Target, an HTH marR-type domain-containing protein from Paucilactobacillus: MEQNIARLIKKTGNQMTRKFDKFARQFDLTSTQISVIDYMSQNKNVEIQQRNVEHEFNIQRSTATVLLQKMEQKDLIERSTSKSDARQKSLKLTTKANSLAIDIAAYSDRQQTTITQQFSETDIKKFKDILEYITEINKE

Starting minibinder: SEEDKIMAVLDKFKPELKALGGKPTPEFLKAFRDTFKATLGDDVAEEYFGDDDDNLTEFLKIVL

A model of the two together, with the target as the first chain:
């Protein structure tokens, strides 16, 4: 019996997550900390506040506070009072974190290339379309 | 400060979690919860991860 598509997606996602966790631990970081660095590095042209991290990663304010405190302790971010909202902390990547962002982008590029080298452009486009459809029908 | 106390508890348990490959055991979760409560109080522990080991595991996966 062929495996159900939803079960295959979950299995694949779990395996990719474990591999990403292993990558993050090479830098003594959590996957979430690595993902915050990547998010911030892709959005350098705007002010990023703690609430943006809360929404992007769907985490509670209290958890986001501890996450960002730990990242600041590790010299990955700097926190300051937001000029646009004094109730918010403004976040910037340090030089250390910007260097890590290069390694994170390289990991993502290698992962992408490994997949796309095995299939035609047409197959990849169809696969992306299927994933987008599945995402849309599961949207709350 | 509360921040300093939270960081101290996290720093205390980081080596053991690393030795566990980032996968906390029930024994690790109990030890962490007991230490966190002793340091910060039951109300603060409930705020961050409640009484549920799944919530504590998720918190630790994000921050530690």
């Amino acid at each position: 019996m062929e495996q159900n598509i939803a079960r295959l997606i979950k299995k694949t996602g779990n395996q990719m997550t474990r591999k990403f966790d292993k990558f993050a631990r090479q830098f003594d970081l959590t996957s979430t900390q690595i993902s915050v660095i990547d998010y911030m590095s892709q959005n350098k042209n705007v002010e990023i506040q703690q609430r943006n991290v809360e929404h992007e990663f769907n985490i509670q304010r209290s958890t986001a506070t501890v996450l960002l405190q730990k990242m600041e302790q590790k010299d990955l971010i700097e926190r300051s009072t937001s000029k646009s909202d004094a109730r918010q902390k403004s976040l910037k990547l340090t030089t250390k974190a910007n260097s890590l962002a290069i390694d994170i982008a390289a990991y993502s590029d290698r992962q992408q290339t490994t997949i796309t080298q095995q299939f035609s452009e047409t197959d990849i486009k169809k696969f992306k379309d299927i994933l987008e459809y599945i995402t849309e029908i599961n949207k709350e | 400060s509360e921040e300093d106390k939270i960081m101290a508890v996290l720093d205390k348990f980081k080596p053991e979690l690393k030795a566990l490959g980032g996968k906390p055991t029930p024994e690790f979760l109990k030890a962490f919860r007991d230490t966190f409560k002793a340091t910060l109080g039951d109300d603060v522990a409930e705020e961050y991860f409640g009484d549920d080991d799944d919530n504590l595991t998720e918190f630790l996966k994000i921050v530690l």

Nothing was measured in the lab; every structure and ranking here is a computer prediction.

## Mutant 1: G22Y

G22, in a binder loop, only grazed the target's R25. The tyrosine mutant ranked higher and became the parent. Y22 packed against R25 and hydrogen-bonded to the target's D28. Its ring probably gave the long arginine side chain a surface to lie on, which glycine could not offer.

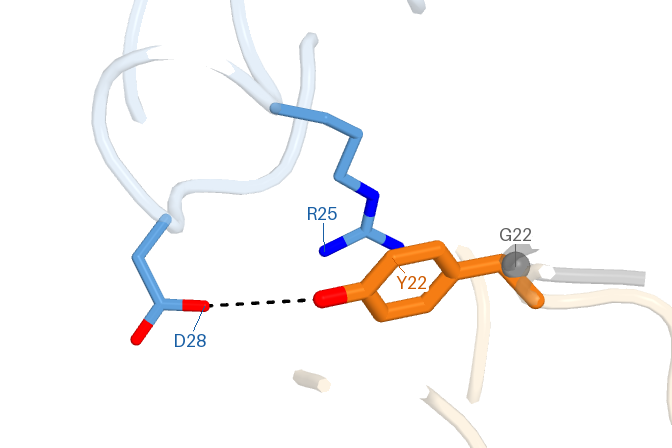
G22Y beside the target's R25 and D28, with the old side chain gray, the new one orange and target residues blue. Throughout, dashed lines are the polar contacts of just the one model drawn; the text goes by what most predictions agree on, which may be fewer bonds.

## Mutant 2: L10R/Y48F

L10, in binder helix 1, brushed the target's V66 and K70, while Y48, in helix 3, packed on its S62 and V66. The pair ranked far lower, and the binder could not be placed with confidence. Arginine may have been awkward between a nonpolar valine and a positive lysine, but this mutant alone could not separate the two mutations.

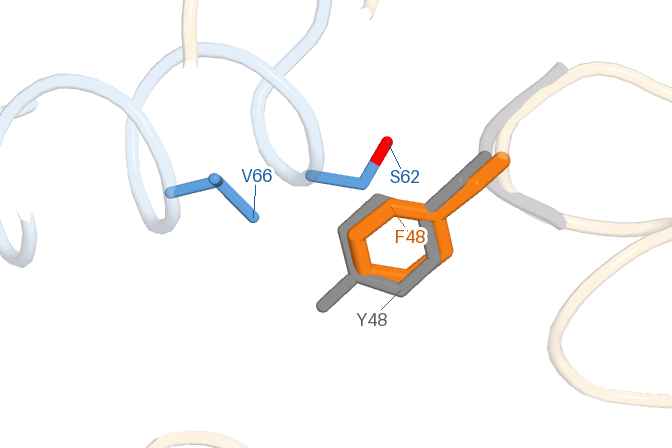
Y48F near the target's S62 and V66, with the mutant laid onto the parent's pose.

## Mutant 3: M7R

M7, also in helix 1, lay against the target's Q69 and K70. With arginine there, the design ranked far below the parent. R7 packed on the target's Q73 instead, and the binder's L10 picked up K70. A positive side chain was probably a poor substitute for neutral methionine so close to a lysine.

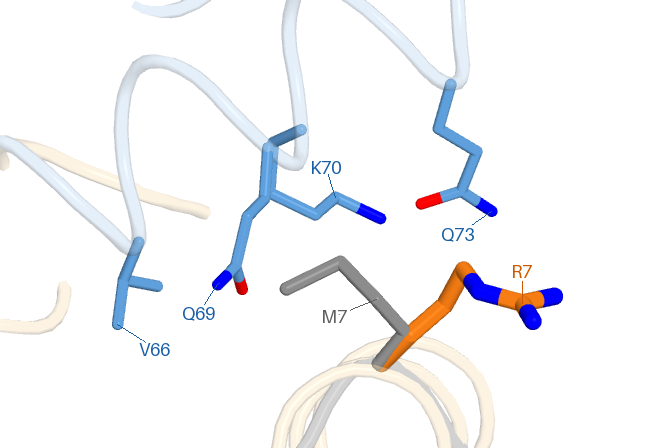
M7R with the target's V66, Q69, K70 and Q73.

## Mutant 4: V63Y

The binder's V63, in helix 4, packed on the target's V66 and L67 and made a backbone hydrogen bond to its Q33. Tyrosine ranked far lower. It still reached V66 and L67, and both packed on and hydrogen-bonded to the target's T63, but the Q33 bond was gone. The binder's Y48 also lost V66, and its E3 lost a salt bridge to the target's R79. The ring was probably too bulky to fit without shifting the binder.

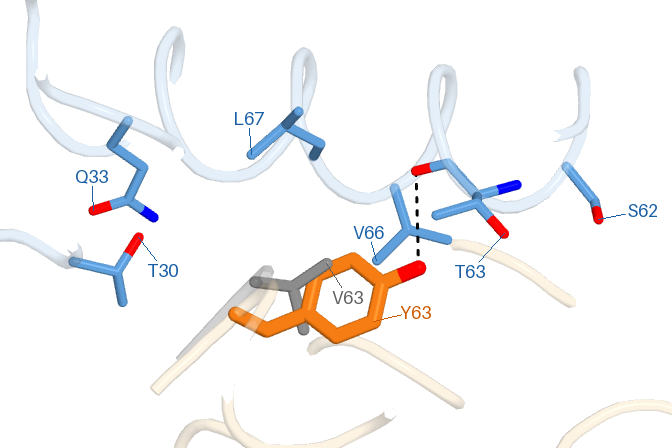
V63Y among the target's T30, Q33, S62, T63, V66 and L67.

## Mutant 5: E3D/E47D

E3, early in helix 1, packed on the target's Q69 and formed a salt bridge with R79, though it also sat near the like-charged E72. E47, in helix 3, rested on the target's S62. Shortening both acids left the ranking about level, and the parent was kept. D3 lost the salt bridge but escaped E72 and hydrogen-bonded to Q69, while D47 only skimmed the target's Q60. The losses may have been minor or offset by the gains.

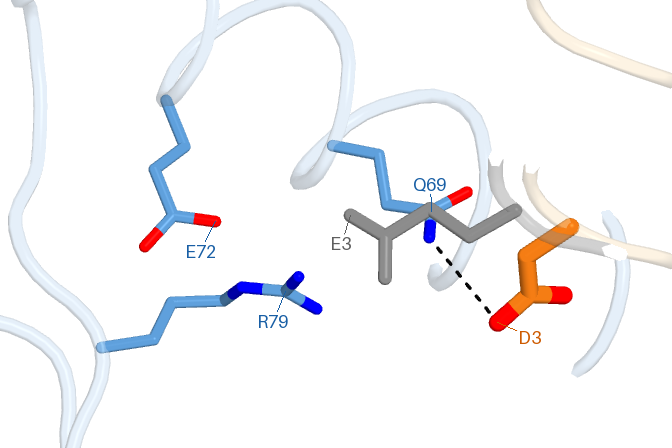
E3D with the target's Q69, E72 and R79.

## Mutant 6: K14R/K18R

In helix 1, K14 formed a salt bridge with the target's D28 but lay close to its positive R25 and K74, and K18 made only glancing contact with D28. The double mutant fell far down the ranking. Both arginines bridged to D28, yet R14 sat near the target's K70 and K74. Repulsion there may have outweighed the added salt bridge, although neither mutation was tested alone.

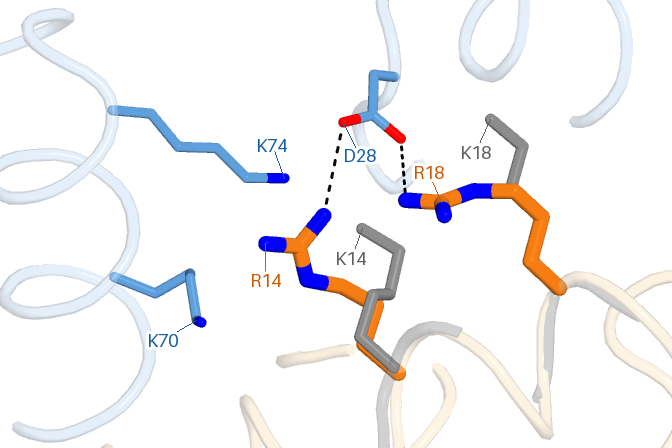
K14R/K18R with the target's D28, K70 and K74.

## Mutant 7: I62A/L64F

The binder's I62, in helix 4, packed on the target's T32, T63 and L67, with a backbone hydrogen bond to T30. L64, the binder's last residue, hydrogen-bonded through the backbone to the target's R25. This mutant ranked far lower and had no reliable docked position. Alanine would be expected to leave a gap where isoleucine had been, but the phenylalanine could also have been responsible.

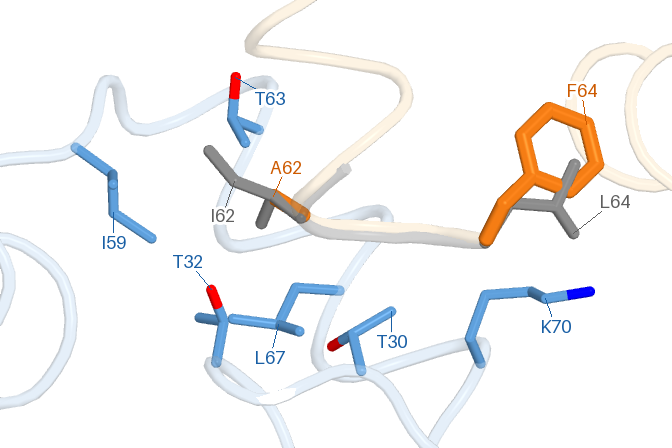
I62A/L64F near the target's T30, T32, I59, T63, L67 and K70.

## Mutant 8: L64F

Here only L64, with its backbone bond to the target's R25, was changed. The result again ranked far below the parent. F64 kept that bond, but the binder's F59 came off the target's V66, so the ring may have disturbed the seating of helix 4. L64F was therefore costly by itself, while the uncertain docking of mutant 7 suggested further harm from I62A.

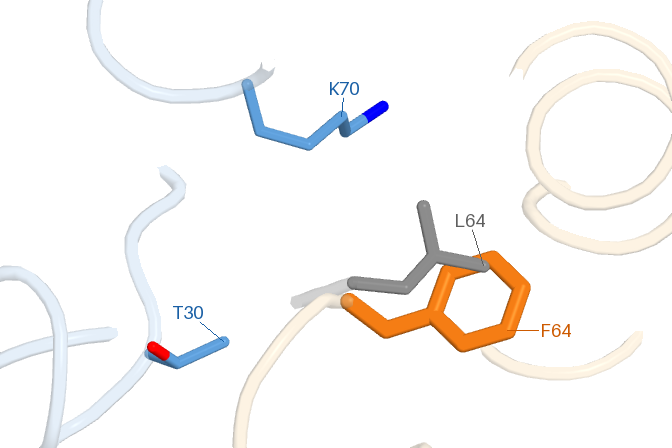
L64F near the target's T30 and K70.

## Mutant 9: L64Y

The same terminal leucine, tied by its backbone to the target's R25, became tyrosine. It ranked lower, though the drop was smaller than with phenylalanine. Y64 made backbone hydrogen bonds to the target's R25 and K74, and the extra bond may have softened the cost of a ring. The contacts did not clearly explain why leucine outranked both aromatics.

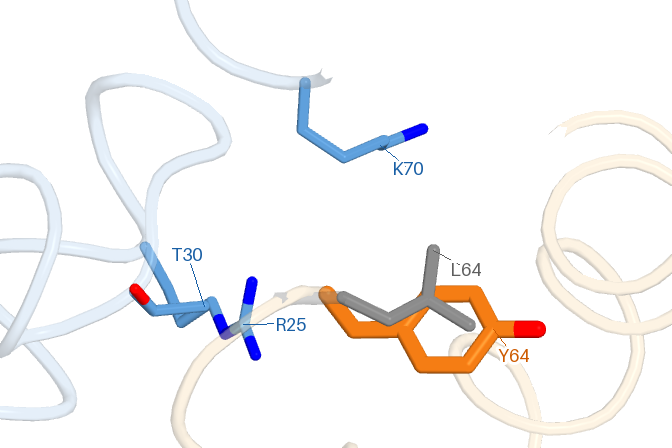
L64Y near the target's R25, T30 and K70.

## Mutant 10: Y22K

Y22 packed on the target's R25 and hydrogen-bonded to D28. Swapping it for lysine sent the design far lower. K22 found no stable partner, and the binder lost both the L64 bond to R25 and the E3 salt bridge to the target's R79. Lysine could in principle have paired with D28, but it lacked the ring and was probably repelled by R25.

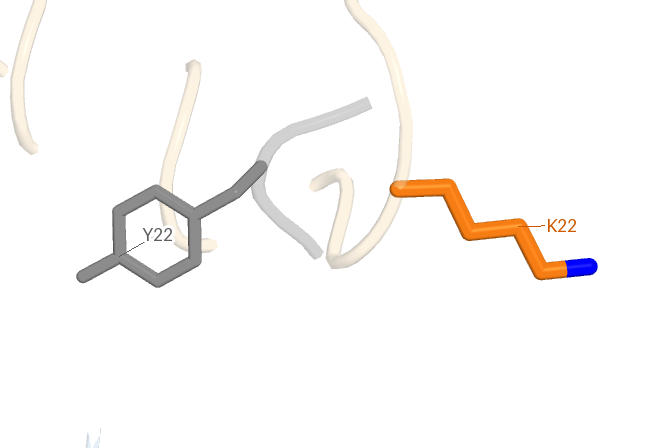
Y22K, with the parent laid onto the mutant's pose and no target residue close enough to draw.

## Mutant 11: M7Y

M7, packed on the target's Q69 and K70, was replaced by a neutral aromatic. This ranked far lower. Y7 packed on the target's V66 and Q69, but the binder's E3 lost Q69 and R79, and its D11 lost a hydrogen bond to Q73. The rigid ring probably displaced helix 1. Together with M7R, this suggested that the site preferred a side chain both slender and uncharged.

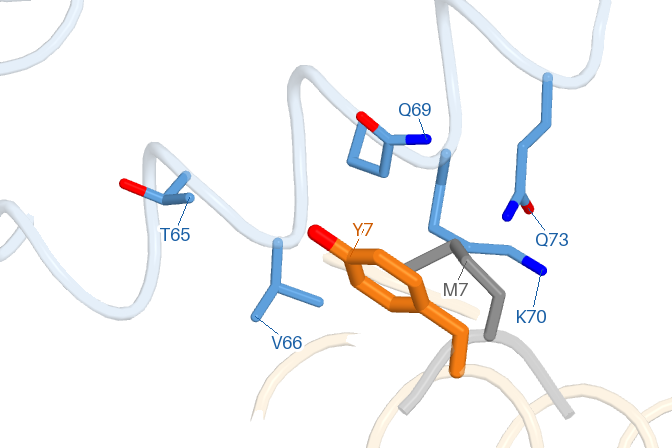
M7Y with the target's T65, V66, Q69, K70 and Q73.

## Mutant 12: Y22G/I62L

Y22, which contacted the target's R25 and D28, reverted to glycine, and I62, which packed on its T32, T63 and L67, became leucine. The combination ranked far lower, with no trustworthy placement on the target. Giving up the gain from mutant 1 presumably accounted for part of this. The starting design had docked with G22, however, so leucine's different branching may also have fitted poorly.

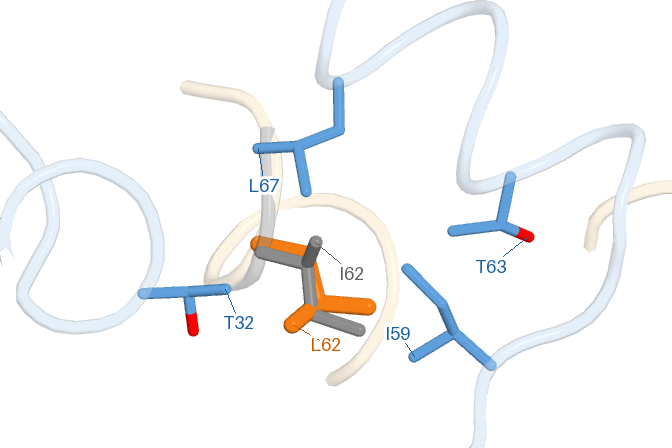
I62L near the target's T32, I59, T63 and L67.

## Mutant 13: E47D

E47, resting on the target's S62, was now shortened by itself. The ranking hardly moved, and the mutation was not kept. D47 made only faint contact with the target's Q60 and S62, so the glutamate's packing had apparently contributed little.

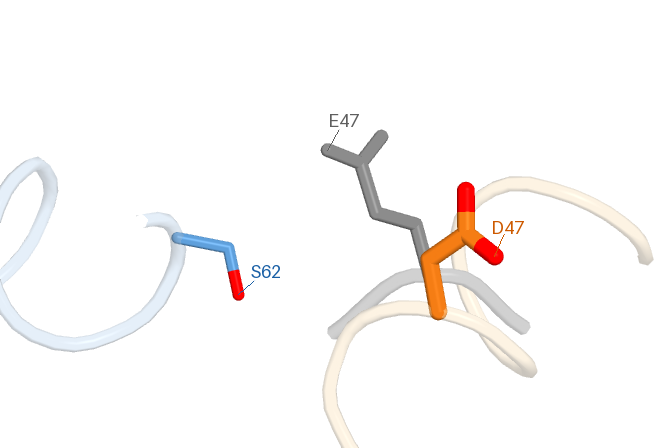
E47D beside the target's S62.

## Mutant 14: Y48F

Y48, which packed on the target's S62 and V66, lost its hydroxyl with no accompanying mutation. This mutant ranked higher and took over as the parent, carrying G22Y/Y48F. F48 touched the same two residues, so the contacts did not explain the gain; perhaps it avoided burying a polar group without a partner. The result also pointed to L10R as the likely trouble in mutant 2.

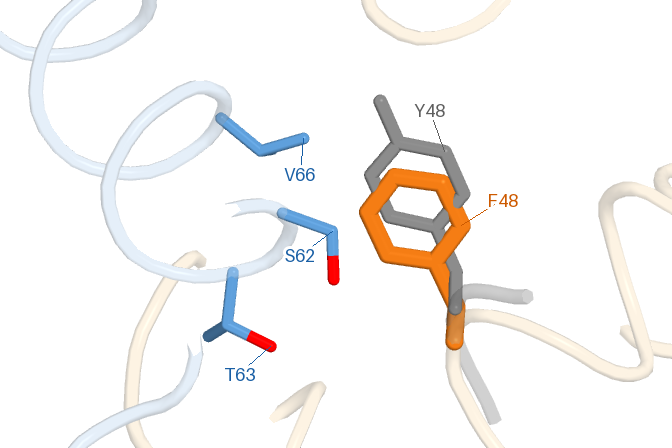
Y48F with the target's S62, T63 and V66.

## Mutant 15: K18F

K18 sat in helix 1, just within reach of the target's D28. Phenylalanine ranked about the same, leaving the parent in place. F18 made no lasting contact with the target, which suggested that it had little to pack on and that the lysine had mattered little in this parent.

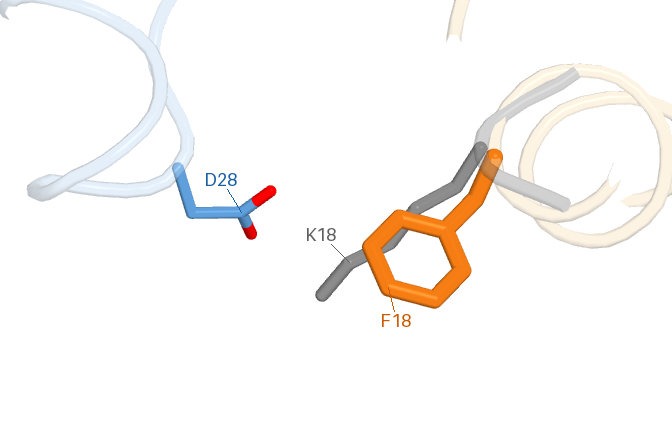
K18F near the target's D28.

## Mutant 16: E3Y

In this parent, E3 packed on the target's T65 and Q69 and formed a salt bridge with R79. The tyrosine mutant ranked neither clearly higher nor lower and was not carried forward. Y3 gave up the salt bridge and lay across T65, V66 and Q69, while the binder's E47 traded the target's S62 for a backbone bond to Q60. Added packing may have balanced the lost charge pair.

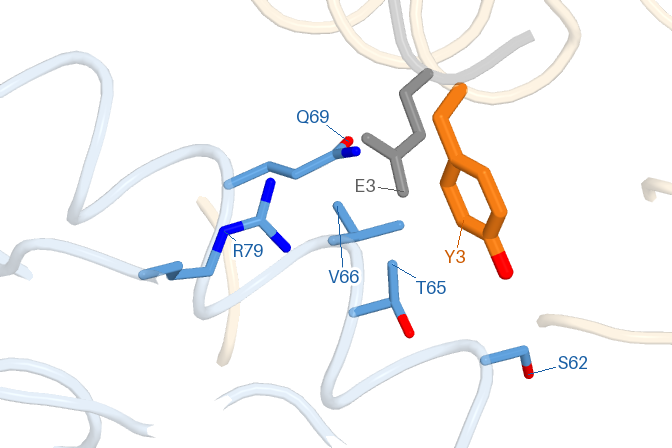
E3Y with the target's S62, T65, V66, Q69 and R79.

## Mutant 17: K14E/V63I

K14 still paired with the target's D28 while lying near its R25 and K74, and the binder's V63 packed on the target's V66 and L67. Together the mutations ranked higher, giving a new parent.

E14 formed salt bridges with the target's K70 and K74, and the binder's K18 took over D28. I63 kept V66 and L67, reached K70 and made the backbone bond to the target's Q33. The binder's F48 gained the target's T63, while its F59 left T63 and V66. Reversing the charge plausibly turned repulsion into attraction, and isoleucine may have filled space without tyrosine's bulk, but neither could be credited separately.

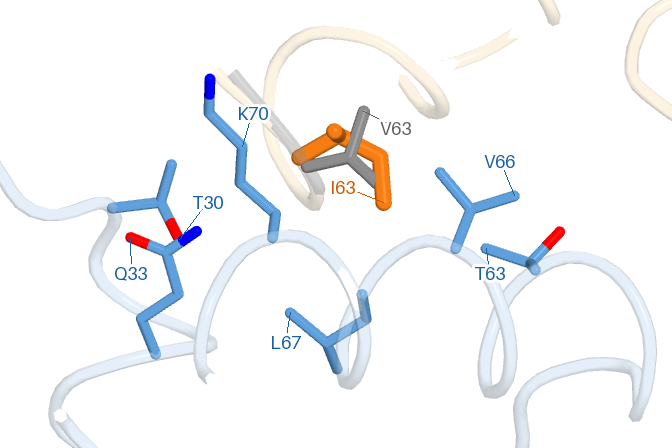
V63I among the target's T30, Q33, T63, V66, L67 and K70.

## Mutant 18: E3I

E3 now packed on the target's Q69 and hydrogen-bonded to it. Isoleucine ranked level with the parent and was not adopted. I3 packed on the target's V66 and Q69, while the binder's M7, E47 and F48 each lost a packing contact. As with aspartate and tyrosine, the position seemed able to exchange one set of contacts for another at little cost.

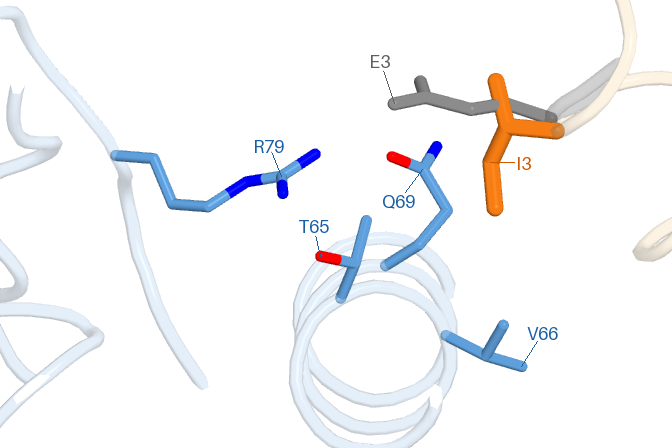
E3I with the target's T65, V66, Q69 and R79.

## The resulting design

The best design was mutant 17, carrying K14E/G22Y/Y48F/V63I. It ranked far higher than the starting binder, and its interface was predicted with confidence.

Its sequence: SEEDKIMAVLDKFEPELKALGYKPTPEFLKAFRDTFKATLGDDVAEEFFGDDDDNLTEFLKIIL

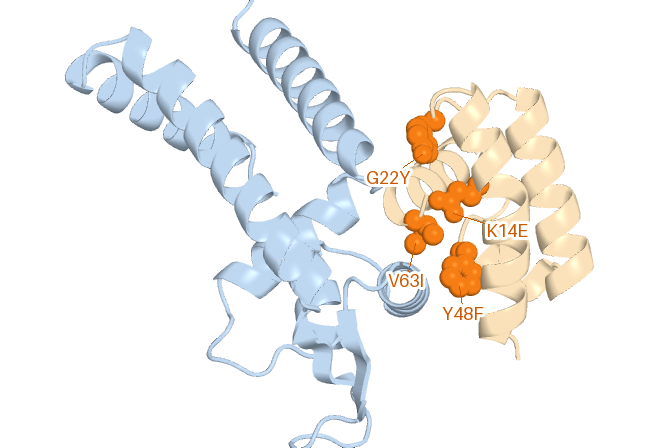
The whole final complex, with the target pale blue, the binder pale orange and side chains that differ from the start as orange spheres.

The predictions favored closely fitted nonpolar side chains on the target helix bearing T63, V66 and L67. On the binder, that meant I6 and a slender methionine at 7 against V66, phenylalanine rather than tyrosine at 48, and isoleucines at 62 and 63, whose backbone bonds reached the target's T30 and Q33. Rings at binder positions 7, 63 and 64 all ranked lower, as did both pairs that replaced I62.

Around that core, the predictions favored matching the target's charges. Its K70 and K74 were met by the binder's D11 and E14, and its D28 by K18. Its R25 took a tyrosine ring from binder position 22 and a backbone bond from L64. Every mutant that introduced arginine or lysine, at binder position 7, 10, 14, 18 or 22, ranked far lower, though some carried two mutations, so added positive charge on this face looked best avoided. Binder position 3 tolerated varied side chains, and 18 and 47 each accepted a substitution, making them the likeliest places to vary the design.